# Reshaping a minibinder against a Bacteroidales glyoxalase-domain protein

Our target is a glyoxalase/fosfomycin resistance/dioxygenase domain-containing protein from Bacteroidales: MVYQSLSPNIGVKSVSETVKFYTDILGFQQMMSVPESGDLVWAMVGSGNITIMFQEEQNLKDEYPELNERGINSALTFYIKVKGMDILYEKIRNTNSLVKEWHKTFYGADEFAIMDNNGFILTITEDK

Our starting design is a helical minibinder of 64 residues: QSAEDPERVAEELVDELRRYAAERGVSEDNPNVQRMIAEIRENPPTYARLGNAVLRKFIRLVAQ

A model of the two together, with the target as the first chain:
């Protein structure tokens, strides 16, 4: 058995604001949404080989009623390998989105971390 | 072992999307269906990796 792909679907309060953060700040491209415009219920953004989906949290809870008892908050964070890590860092380093400055980890990787408009942490890294 | 041609896989996904729309009573002339067809054709490698599941979710949301 082999897992072939993964795309997170994240419950958020505002899909439109979240897409705007991911497109305007993080440089993702909006790929699809429902509806096409207005109050979005769902959207997908992409960059290269990765995609992330966002769904309005009540709509998501209606799809998976189990979430009503557990809440949406979680200890989930994202690890994202990029090209052009320095370009992104210069864009965001003096903003409130930066939550962990560029540093070298104990295993020798360069990383920094940002927080999206919903409070989800994305750790950004790059291969040499 | 052999990699599928992403554009061929994309056209198979377009056919699947049309089938899912029909199953849920969504016309293939629906603007959302047409947008997704165009999106698949513009991004064959991405949709080849995502597969059918995202299309089923999309149609379900459109049909709400």
């Amino acid at each position: 058995m082999v897992y072939q792909s993964l795309s997170p679907n994240i419950g958020v309060k505002s899909v439109s604001e979240t897409v705007k953060f991911y497109t305007d700040i993080l440089g993702f491209q909006q790929m699809m949404s429902v509806p096409e415009s207005g109050d979005l219920v769902w959207a997908m953004v992409g960059s290269g080989n990765i995609t992330i989906m966002f769904q309005e949290e009540q709509n998501l809870k209606d799809e998976y009623p189990e979430l009503n008892e557990r809440g949406i908050n979680s200890a989930l964070t994202f690890y994202i390998k990029v090209k052009g890590m320095d370009i992104l860092y210069e864009k965001i380093r003096n903003t409130n989105s930066l939550v962990k400055e560029w540093h070298k980890t104990f295993y020798g990787a360069d990383e920094f971390a940002i927080m999206d408009n919903n409070g989800f942490i994305l750790t950004i890294t790059e291969d040499k | 072992q052999s990699a599928e041609d992403p554009e061929r896989v994309a056209e198979e996904l377009v056919d699947e999307l049309r089938r899912y729309a029909a199953e849920r009573g969504v016309s293939e002339d629906n603007p959302n269906v047409q947008r997704m067809i165009a999106e698949i054709r513009e991004n064959p490698p991405t949709y080849a990796r995502l597969g059918n599941a995202v299309l089923r979710k999309f149609i379900r949301l459109v049909a709400q």

The site consists largely of target strands bearing hydrophobic side chains: Met31, Met32, Val34, Trp42 and Met44. Alongside them the target offers two acids, Glu36 in a loop and Glu63 in a helix. The binder meets this surface with its second, third and fourth helices.

Every structure and binding effect here is computed rather than measured. Each step applies changes to the best design so far, which we call the parent sequence.

## Step 1: Tyr47→Phe/Val54→Pro

Under Tyr47→Phe/Val54→Pro, predicted binding is worse. In the binder's third helix, Phe47 keeps the tyrosine's contact with target Met44 and adds target Met31. In the fourth, Val54 rests against target Trp42, whereas proline only grazes target Met53. Proline lacks a backbone amide hydrogen and may disturb the helix, but this pair cannot assign blame. We keep neither change.

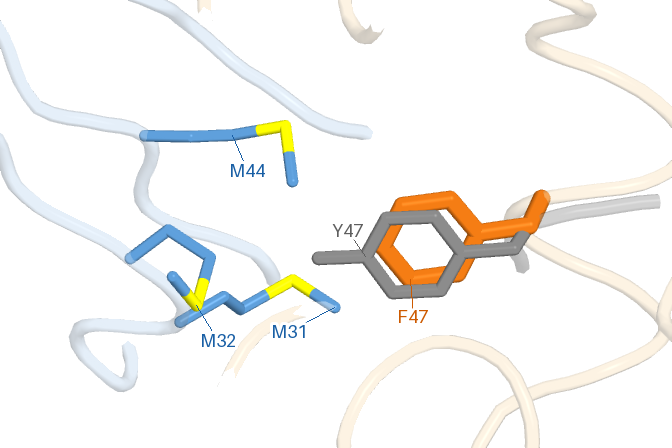
Tyr47→Phe beside target Met31, Met32 and Met44, with the old side chain in gray, the new in orange and target residues in blue. These views use one predicted model apiece and draw its polar contacts as dashes; the text counts only contacts that most of the models share.

## Step 2: Leu50→Phe

If we make Leu50→Phe, the binder is expected to bind less strongly. Leucine, in the third helix, lies against target Met44; the ring instead meets target Ser5, Ser7 and Thr51. Binder Glu39 and Asn43 also lose target Met31. In this setting, the ring seems to trade a hydrophobic partner for polar ones, and the parent sequence stands.

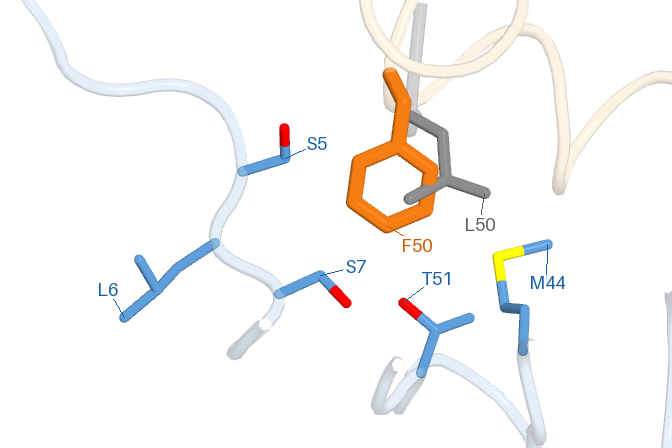
Leu50→Phe with target Ser5, Leu6, Ser7, Met44 and Thr51.

## Step 3: Leu50→Ala

As long as Leu50→Ala is included, the binder is predicted to underperform the parent sequence. Alanine gives up target Met44 and merely brushes target Ser5 and Thr51. Binder Val54 picks up that methionine, but apparently cannot make up for the missing bulk. Leucine stays.

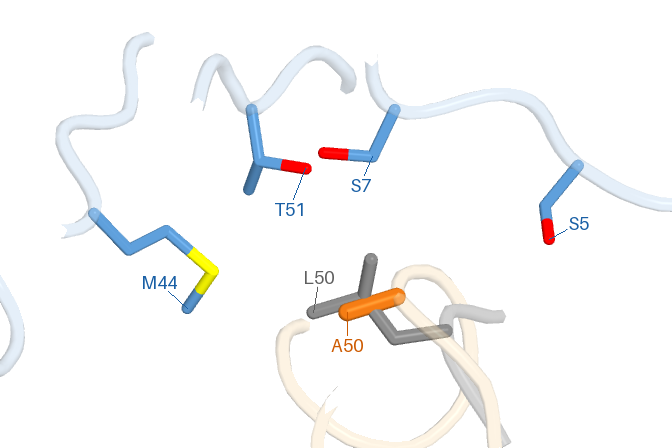
Leu50→Ala near target Ser5, Ser7, Met44 and Thr51.

## Step 4: Asp15→Ala/Thr46→Ile

Our calculations indicate that Asp15→Ala/Thr46→Ile is roughly neutral toward complex formation. Position 15, in the binder's first helix, has no lasting target contact with either side chain. In the third helix, isoleucine leans on target Met31 just as threonine does. The interface is much the same, and we carry neither change forward.

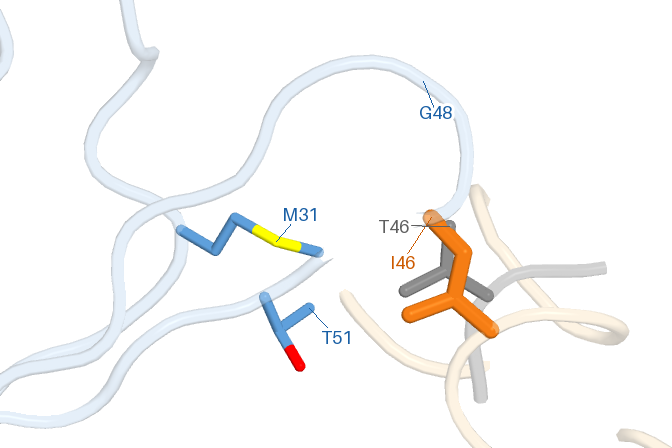
Thr46→Ile beside target Met31, Gly48 and Thr51.

## Step 5: Glu39→Leu/Thr46→Ile

Glu39→Leu/Thr46→Ile seems to diminish predicted affinity. Glu39, in the binder's second helix, lies across target Met31 and Met32, while leucine scarcely reaches Met31. Binder Arg35 also loses target Met32 and its hydrogen bond to the target's Ser33 backbone. Binder Ile46 retains target Met31 and is tolerated in step 4, so suspicion falls on the leucine. Both changes are dropped.

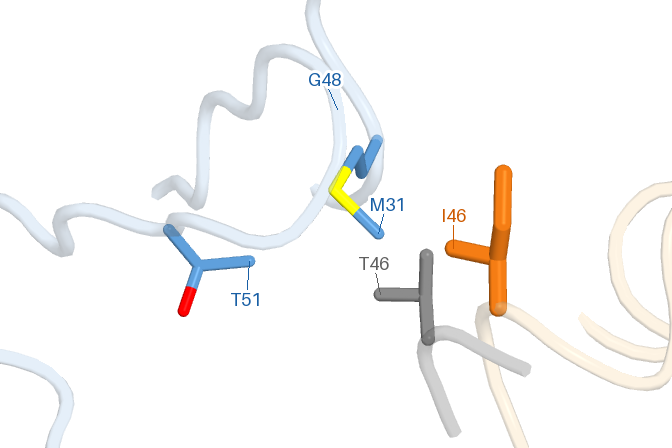
Thr46→Ile, one of this pair, with target Met31, Gly48 and Thr51.

## Step 6: Asn32→Asp/Leu61→Ile

Modelling Asn32→Asp/Leu61→Ile suggests better binding. In the binder's fourth helix, Ile61 keeps leucine's contacts with target Val34 and Trp42 and adds target Val41. Binder Lys57 now reaches that tryptophan too. Position 32, in the second helix, only skims target Glu36 before and after. Isoleucine's branching may fit this hydrophobic patch better, although neither change is tested alone. Both enter the parent sequence.

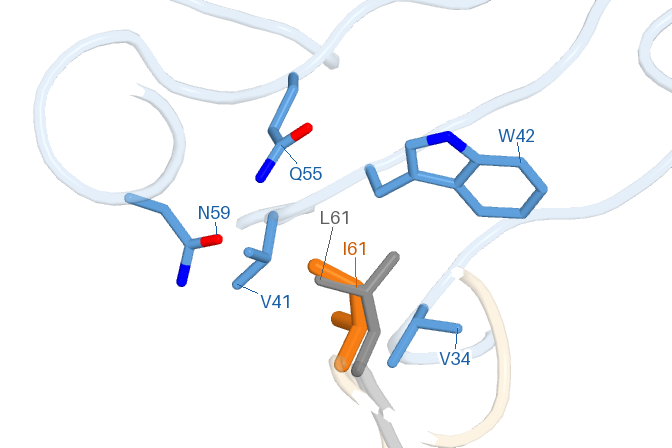
Leu61→Ile among target Val34, Val41, Trp42, Gln55 and Asn59.

## Step 7: Val54→Pro

Under Val54→Pro alone, computed binding is worse. Position 54 exchanges target Trp42 for target Met44, and binder Arg49 loses its backbone hydrogen bond to target Ser5. This time we can attribute the loss to proline, plausibly because it distorts the backbone near the start of the fourth helix. We keep valine.

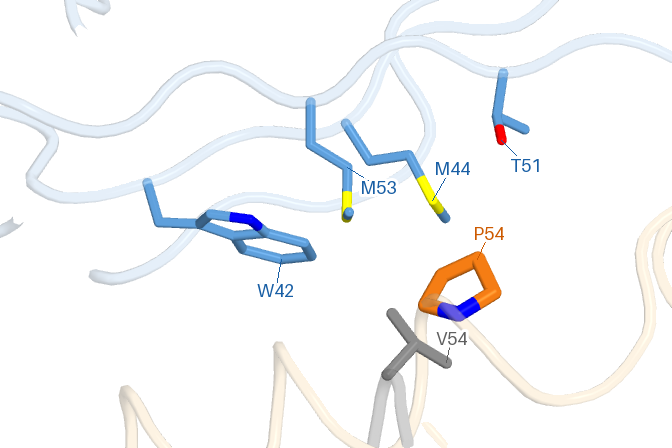
Val54→Pro with target Trp42, Met44, Thr51 and Met53.

## Step 8: Arg35→Met/Arg60→Ile

If we introduce Arg35→Met/Arg60→Ile, the binder is predicted to bind far less strongly. Binder Arg35, in the second helix, forms a salt bridge with target Glu36, and binder Arg60, in the fourth, forms another with target Glu63. The variant cannot be placed reliably, so its contacts are unknown. Removing both charge pairs is a likely cause, and the arginines stay.

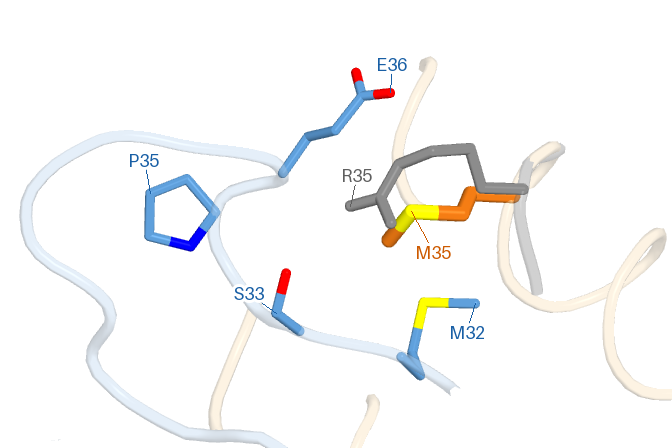
Arg35→Met, with the variant laid onto the parent sequence's pose, beside target Met32, Ser33, Pro35 and Glu36.

## Step 9: Glu39→Leu

With Glu39→Leu included, the binder is expected to fall short of the parent sequence. Again, packing across target Met31 and Met32 dwindles to a glancing touch on Met31, and binder Arg35 loses target Met32 and Ser33. Glutamate may help position that arginine, one helical turn away. A more hydrophobic residue does not automatically suit a hydrophobic surface, and we retain glutamate.

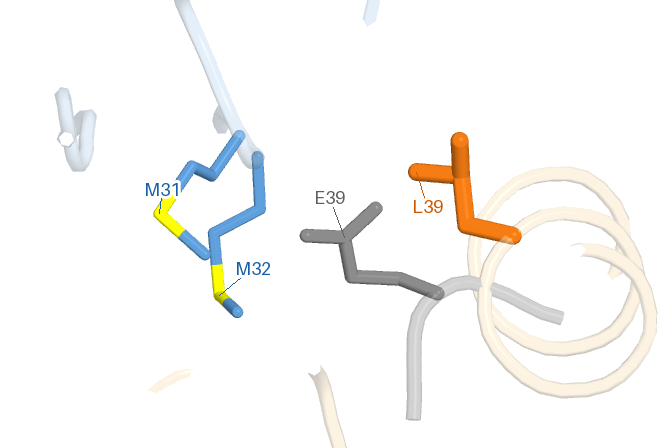
Glu39→Leu next to target Met31 and Met32.

## Step 10: Thr46→Gln/Leu50→Phe

Our calculations indicate that Thr46→Gln/Leu50→Phe favors complex formation. Binder position 46 leaves target Met31, and its new amide hydrogen-bonds to the backbone of target Gly48. Binder Phe50 keeps leucine's current partners, target Met44 and Thr51, and adds target Met31, Asn49 and Ile50.

Recall that this same phenylalanine loses in step 2. Glutamine may let the ring settle differently, though the parent sequence has also changed since then. We carry the pair forward together.

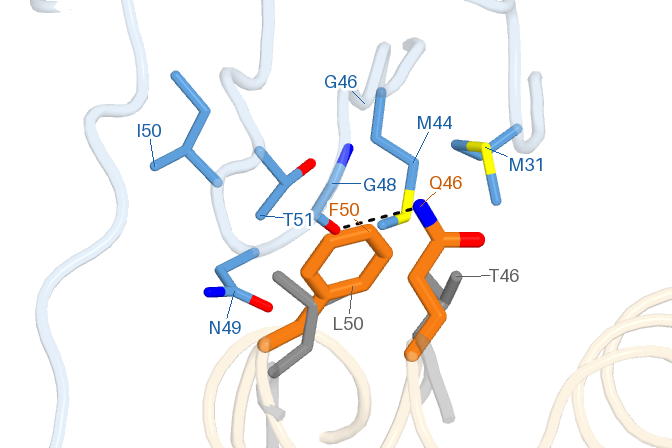
Thr46→Gln/Leu50→Phe, with the old binder laid onto the new pose, among target Met31, Met44, Gly48, Asn49, Ile50 and Thr51.

## Step 11: Met36→Lys/Arg49→Asp

Met36→Lys/Arg49→Asp seems to diminish computed affinity sharply. In the parent sequence, second-helix Met36 sits against target Met32, and third-helix Arg49 touches and hydrogen-bonds to target Asn49. No trustworthy arrangement emerges for the variant. A charge beside the target's methionine could be costly, as could the short aspartate. We discard both.

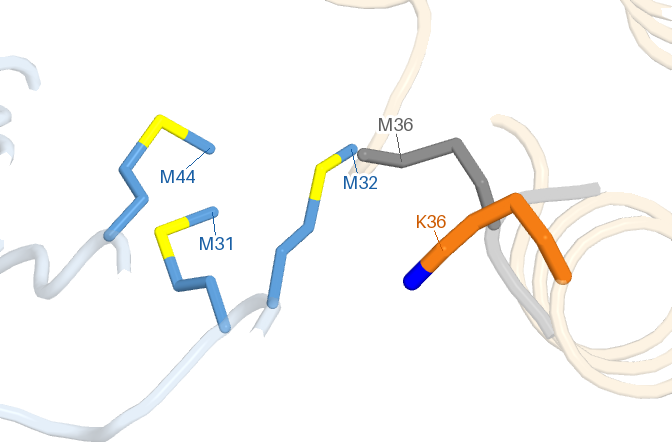
Met36→Lys near target Met31, Met32 and Met44.

## Step 12: Arg60→Glu/Ile61→Leu

Modelling Arg60→Glu/Ile61→Leu suggests much poorer binding. Binder Arg60 pairs with target Glu63 and hydrogen-bonds to target Tyr64; glutamate holds neither, as we might expect of an acid facing an acid. Binder Leu61 keeps target Val34 and Trp42 but loses target Gln55. Either change could contribute, and neither is kept.

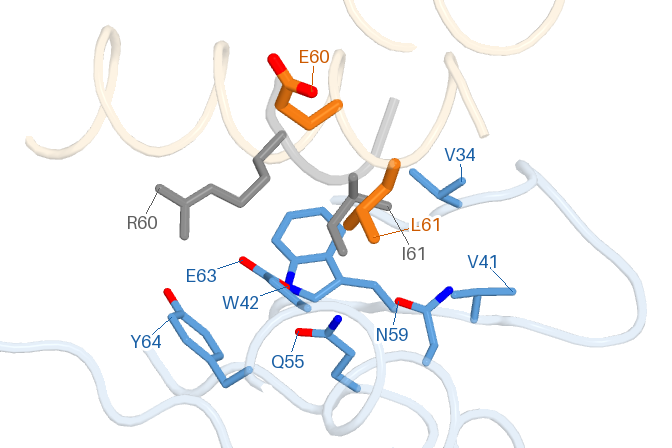
Arg60→Glu/Ile61→Leu with target Val34, Trp42, Gln55, Glu63 and Tyr64.

## Step 13: Glu39→Pro/Phe50→Ala

Under Glu39→Pro/Phe50→Ala, predicted binding is far worse. Proline loses glutamate's contact with target Met32 and may strain the second helix, where binder Arg35 loses its salt bridge. Alanine reduces the ring's broad packing to faint contact with target Met31, Met44 and Thr51. With two regions disturbed at once, we cannot divide the cost. The parent sequence stands.

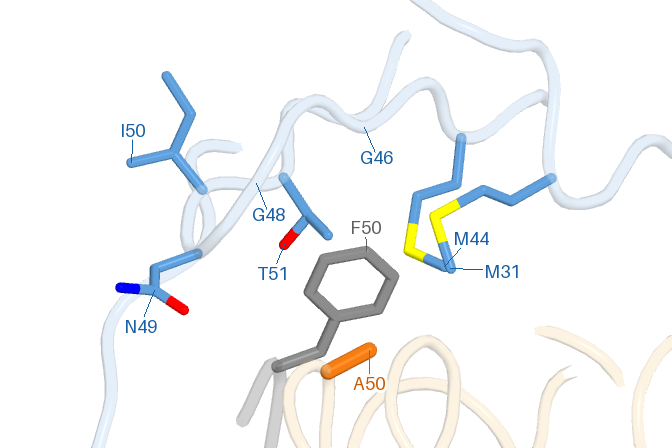
Phe50→Ala among target Met31, Met44, Asn49, Ile50 and Thr51.

## Step 14: Asp32→Gly/Ile61→Leu

If we make Asp32→Gly/Ile61→Leu, the binder is expected to bind much less strongly. Binder position 32 has only marginal contacts either way, and leucine again loses target Gln55. The whole binder shifts, with its Arg35 and Glu39 both leaving target Met32. The local contacts hardly explain so large a loss; flexible glycine may loosen the second helix. We keep neither change.

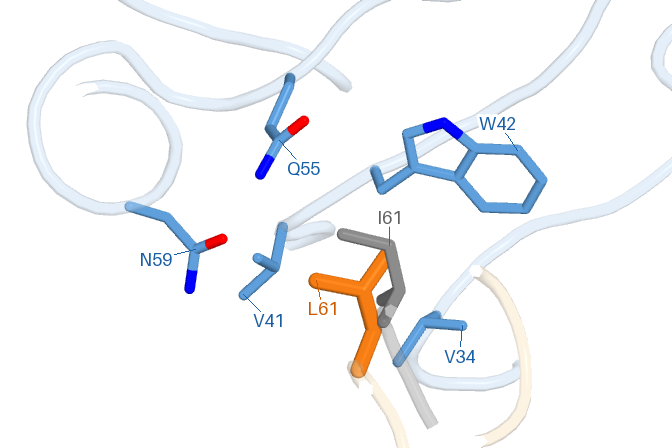
Ile61→Leu beside target Val34, Val41, Trp42, Gln55 and Asn59.

## Step 15: Val54→Trp

As long as Val54→Trp is included, the binder is predicted to outbind the parent sequence. By now valine contacts target Met44 and Met53, and tryptophan keeps both. Its broad ring probably covers these pliable side chains more fully. Nearby, binder Phe50 trades target Met44 for target Gly46 and Gly48. Tryptophan joins the parent sequence.

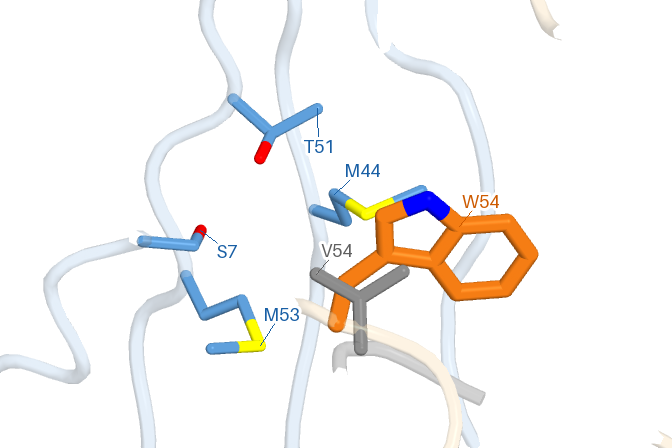
Val54→Trp with target Ser7, Met44, Thr51 and Met53.

## Step 16: Asp32→Ala/Arg35→Met

Our calculations indicate that Asp32→Ala/Arg35→Met disfavors complex formation. Binder Asp32 now rests on target Val34, a contact alanine loses. Binder Met35 still touches target Glu36, but lacks arginine's salt bridge, its hydrogen bond to target Ser33 and its packing on target Met32. A long side chain apparently cannot stand in for a charged one here, though alanine may share the cost. Both are dropped.

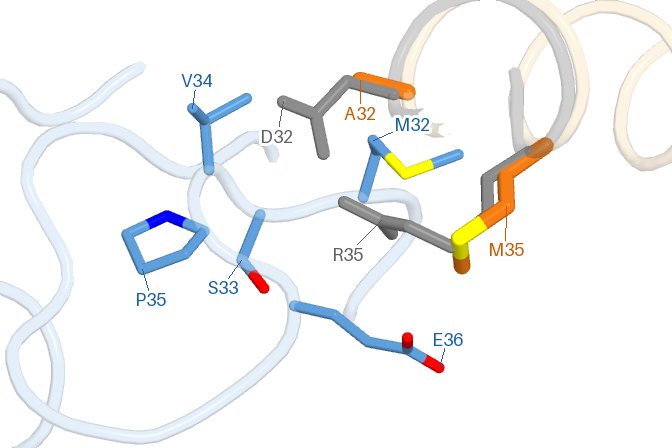
Asp32→Ala/Arg35→Met along target Met32, Ser33, Val34, Pro35 and Glu36.

## Step 17: Arg35→Glu/Arg49→His

Arg35→Glu/Arg49→His seems to diminish predicted affinity greatly. Binder Glu35 puts a negative charge close to target Glu36, where the salt bridge was. Binder His49 loses target Gly48 but still touches target Asn49 and hydrogen-bonds to it. Repulsion is the likelier explanation, although it is not isolated, and we leave the parent sequence unchanged.

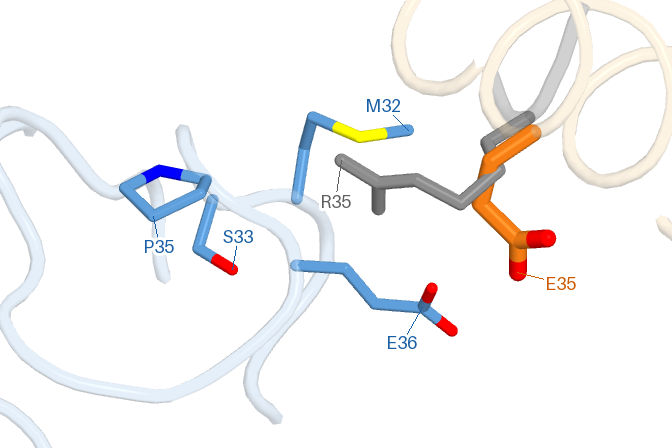
Arg35→Glu facing target Met32, Ser33, Pro35 and Glu36.

## The resulting design

The best design carries Asn32→Asp/Thr46→Gln/Leu50→Phe/Val54→Trp/Leu61→Ile. It is predicted to bind far better than the starting design, and its interface is modelled with confidence.

Here is its sequence: QSAEDPERVAEELVDELRRYAAERGVSEDNPDVQRMIAEIRENPPQYARFGNAWLRKFIRIVAQ

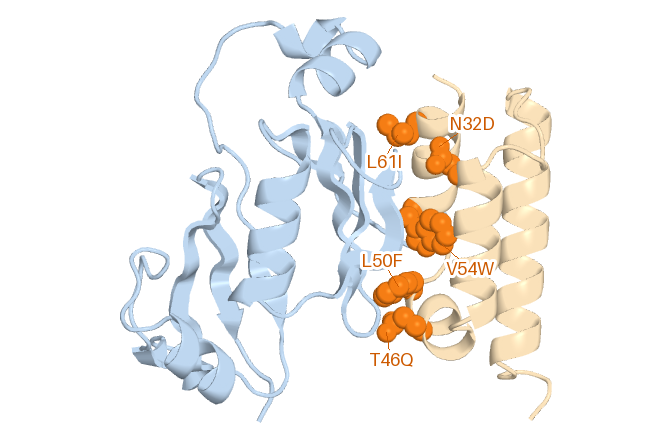
The final complex, with the target pale blue, the binder pale orange and the side chains that differ from the start as orange spheres.

## What this target wants from a binder

The predictions favor large hydrophobic side chains over the target's strands. Binder Trp54 covers target Met44 and Met53, while binder Phe50 lies between target Met31 and the stretch around target Gly48. That phenylalanine succeeds only in designs that also have binder Gln46, which bonds to the target's backbone. Binder Phe58, never varied, and Ile61 cover target Val34 and Trp42, and binder Met36 meets target Met32.

Around this core, they favor positive charges facing the target's acids: binder Arg35 at target Glu36, and binder Arg60, alongside the unvaried Lys57, at target Glu63. Every pair of changes that removes either arginine fares worse.

They disfavor acids in place of those arginines, alanine at binder position 50, and proline in the contacting helices. They also prefer glutamate to leucine at binder position 39, although it makes no steady contact in the final complex. Above all, judge each side chain together with its neighbors, because the same ring can lower predicted binding in one setting and belong to an improvement in another.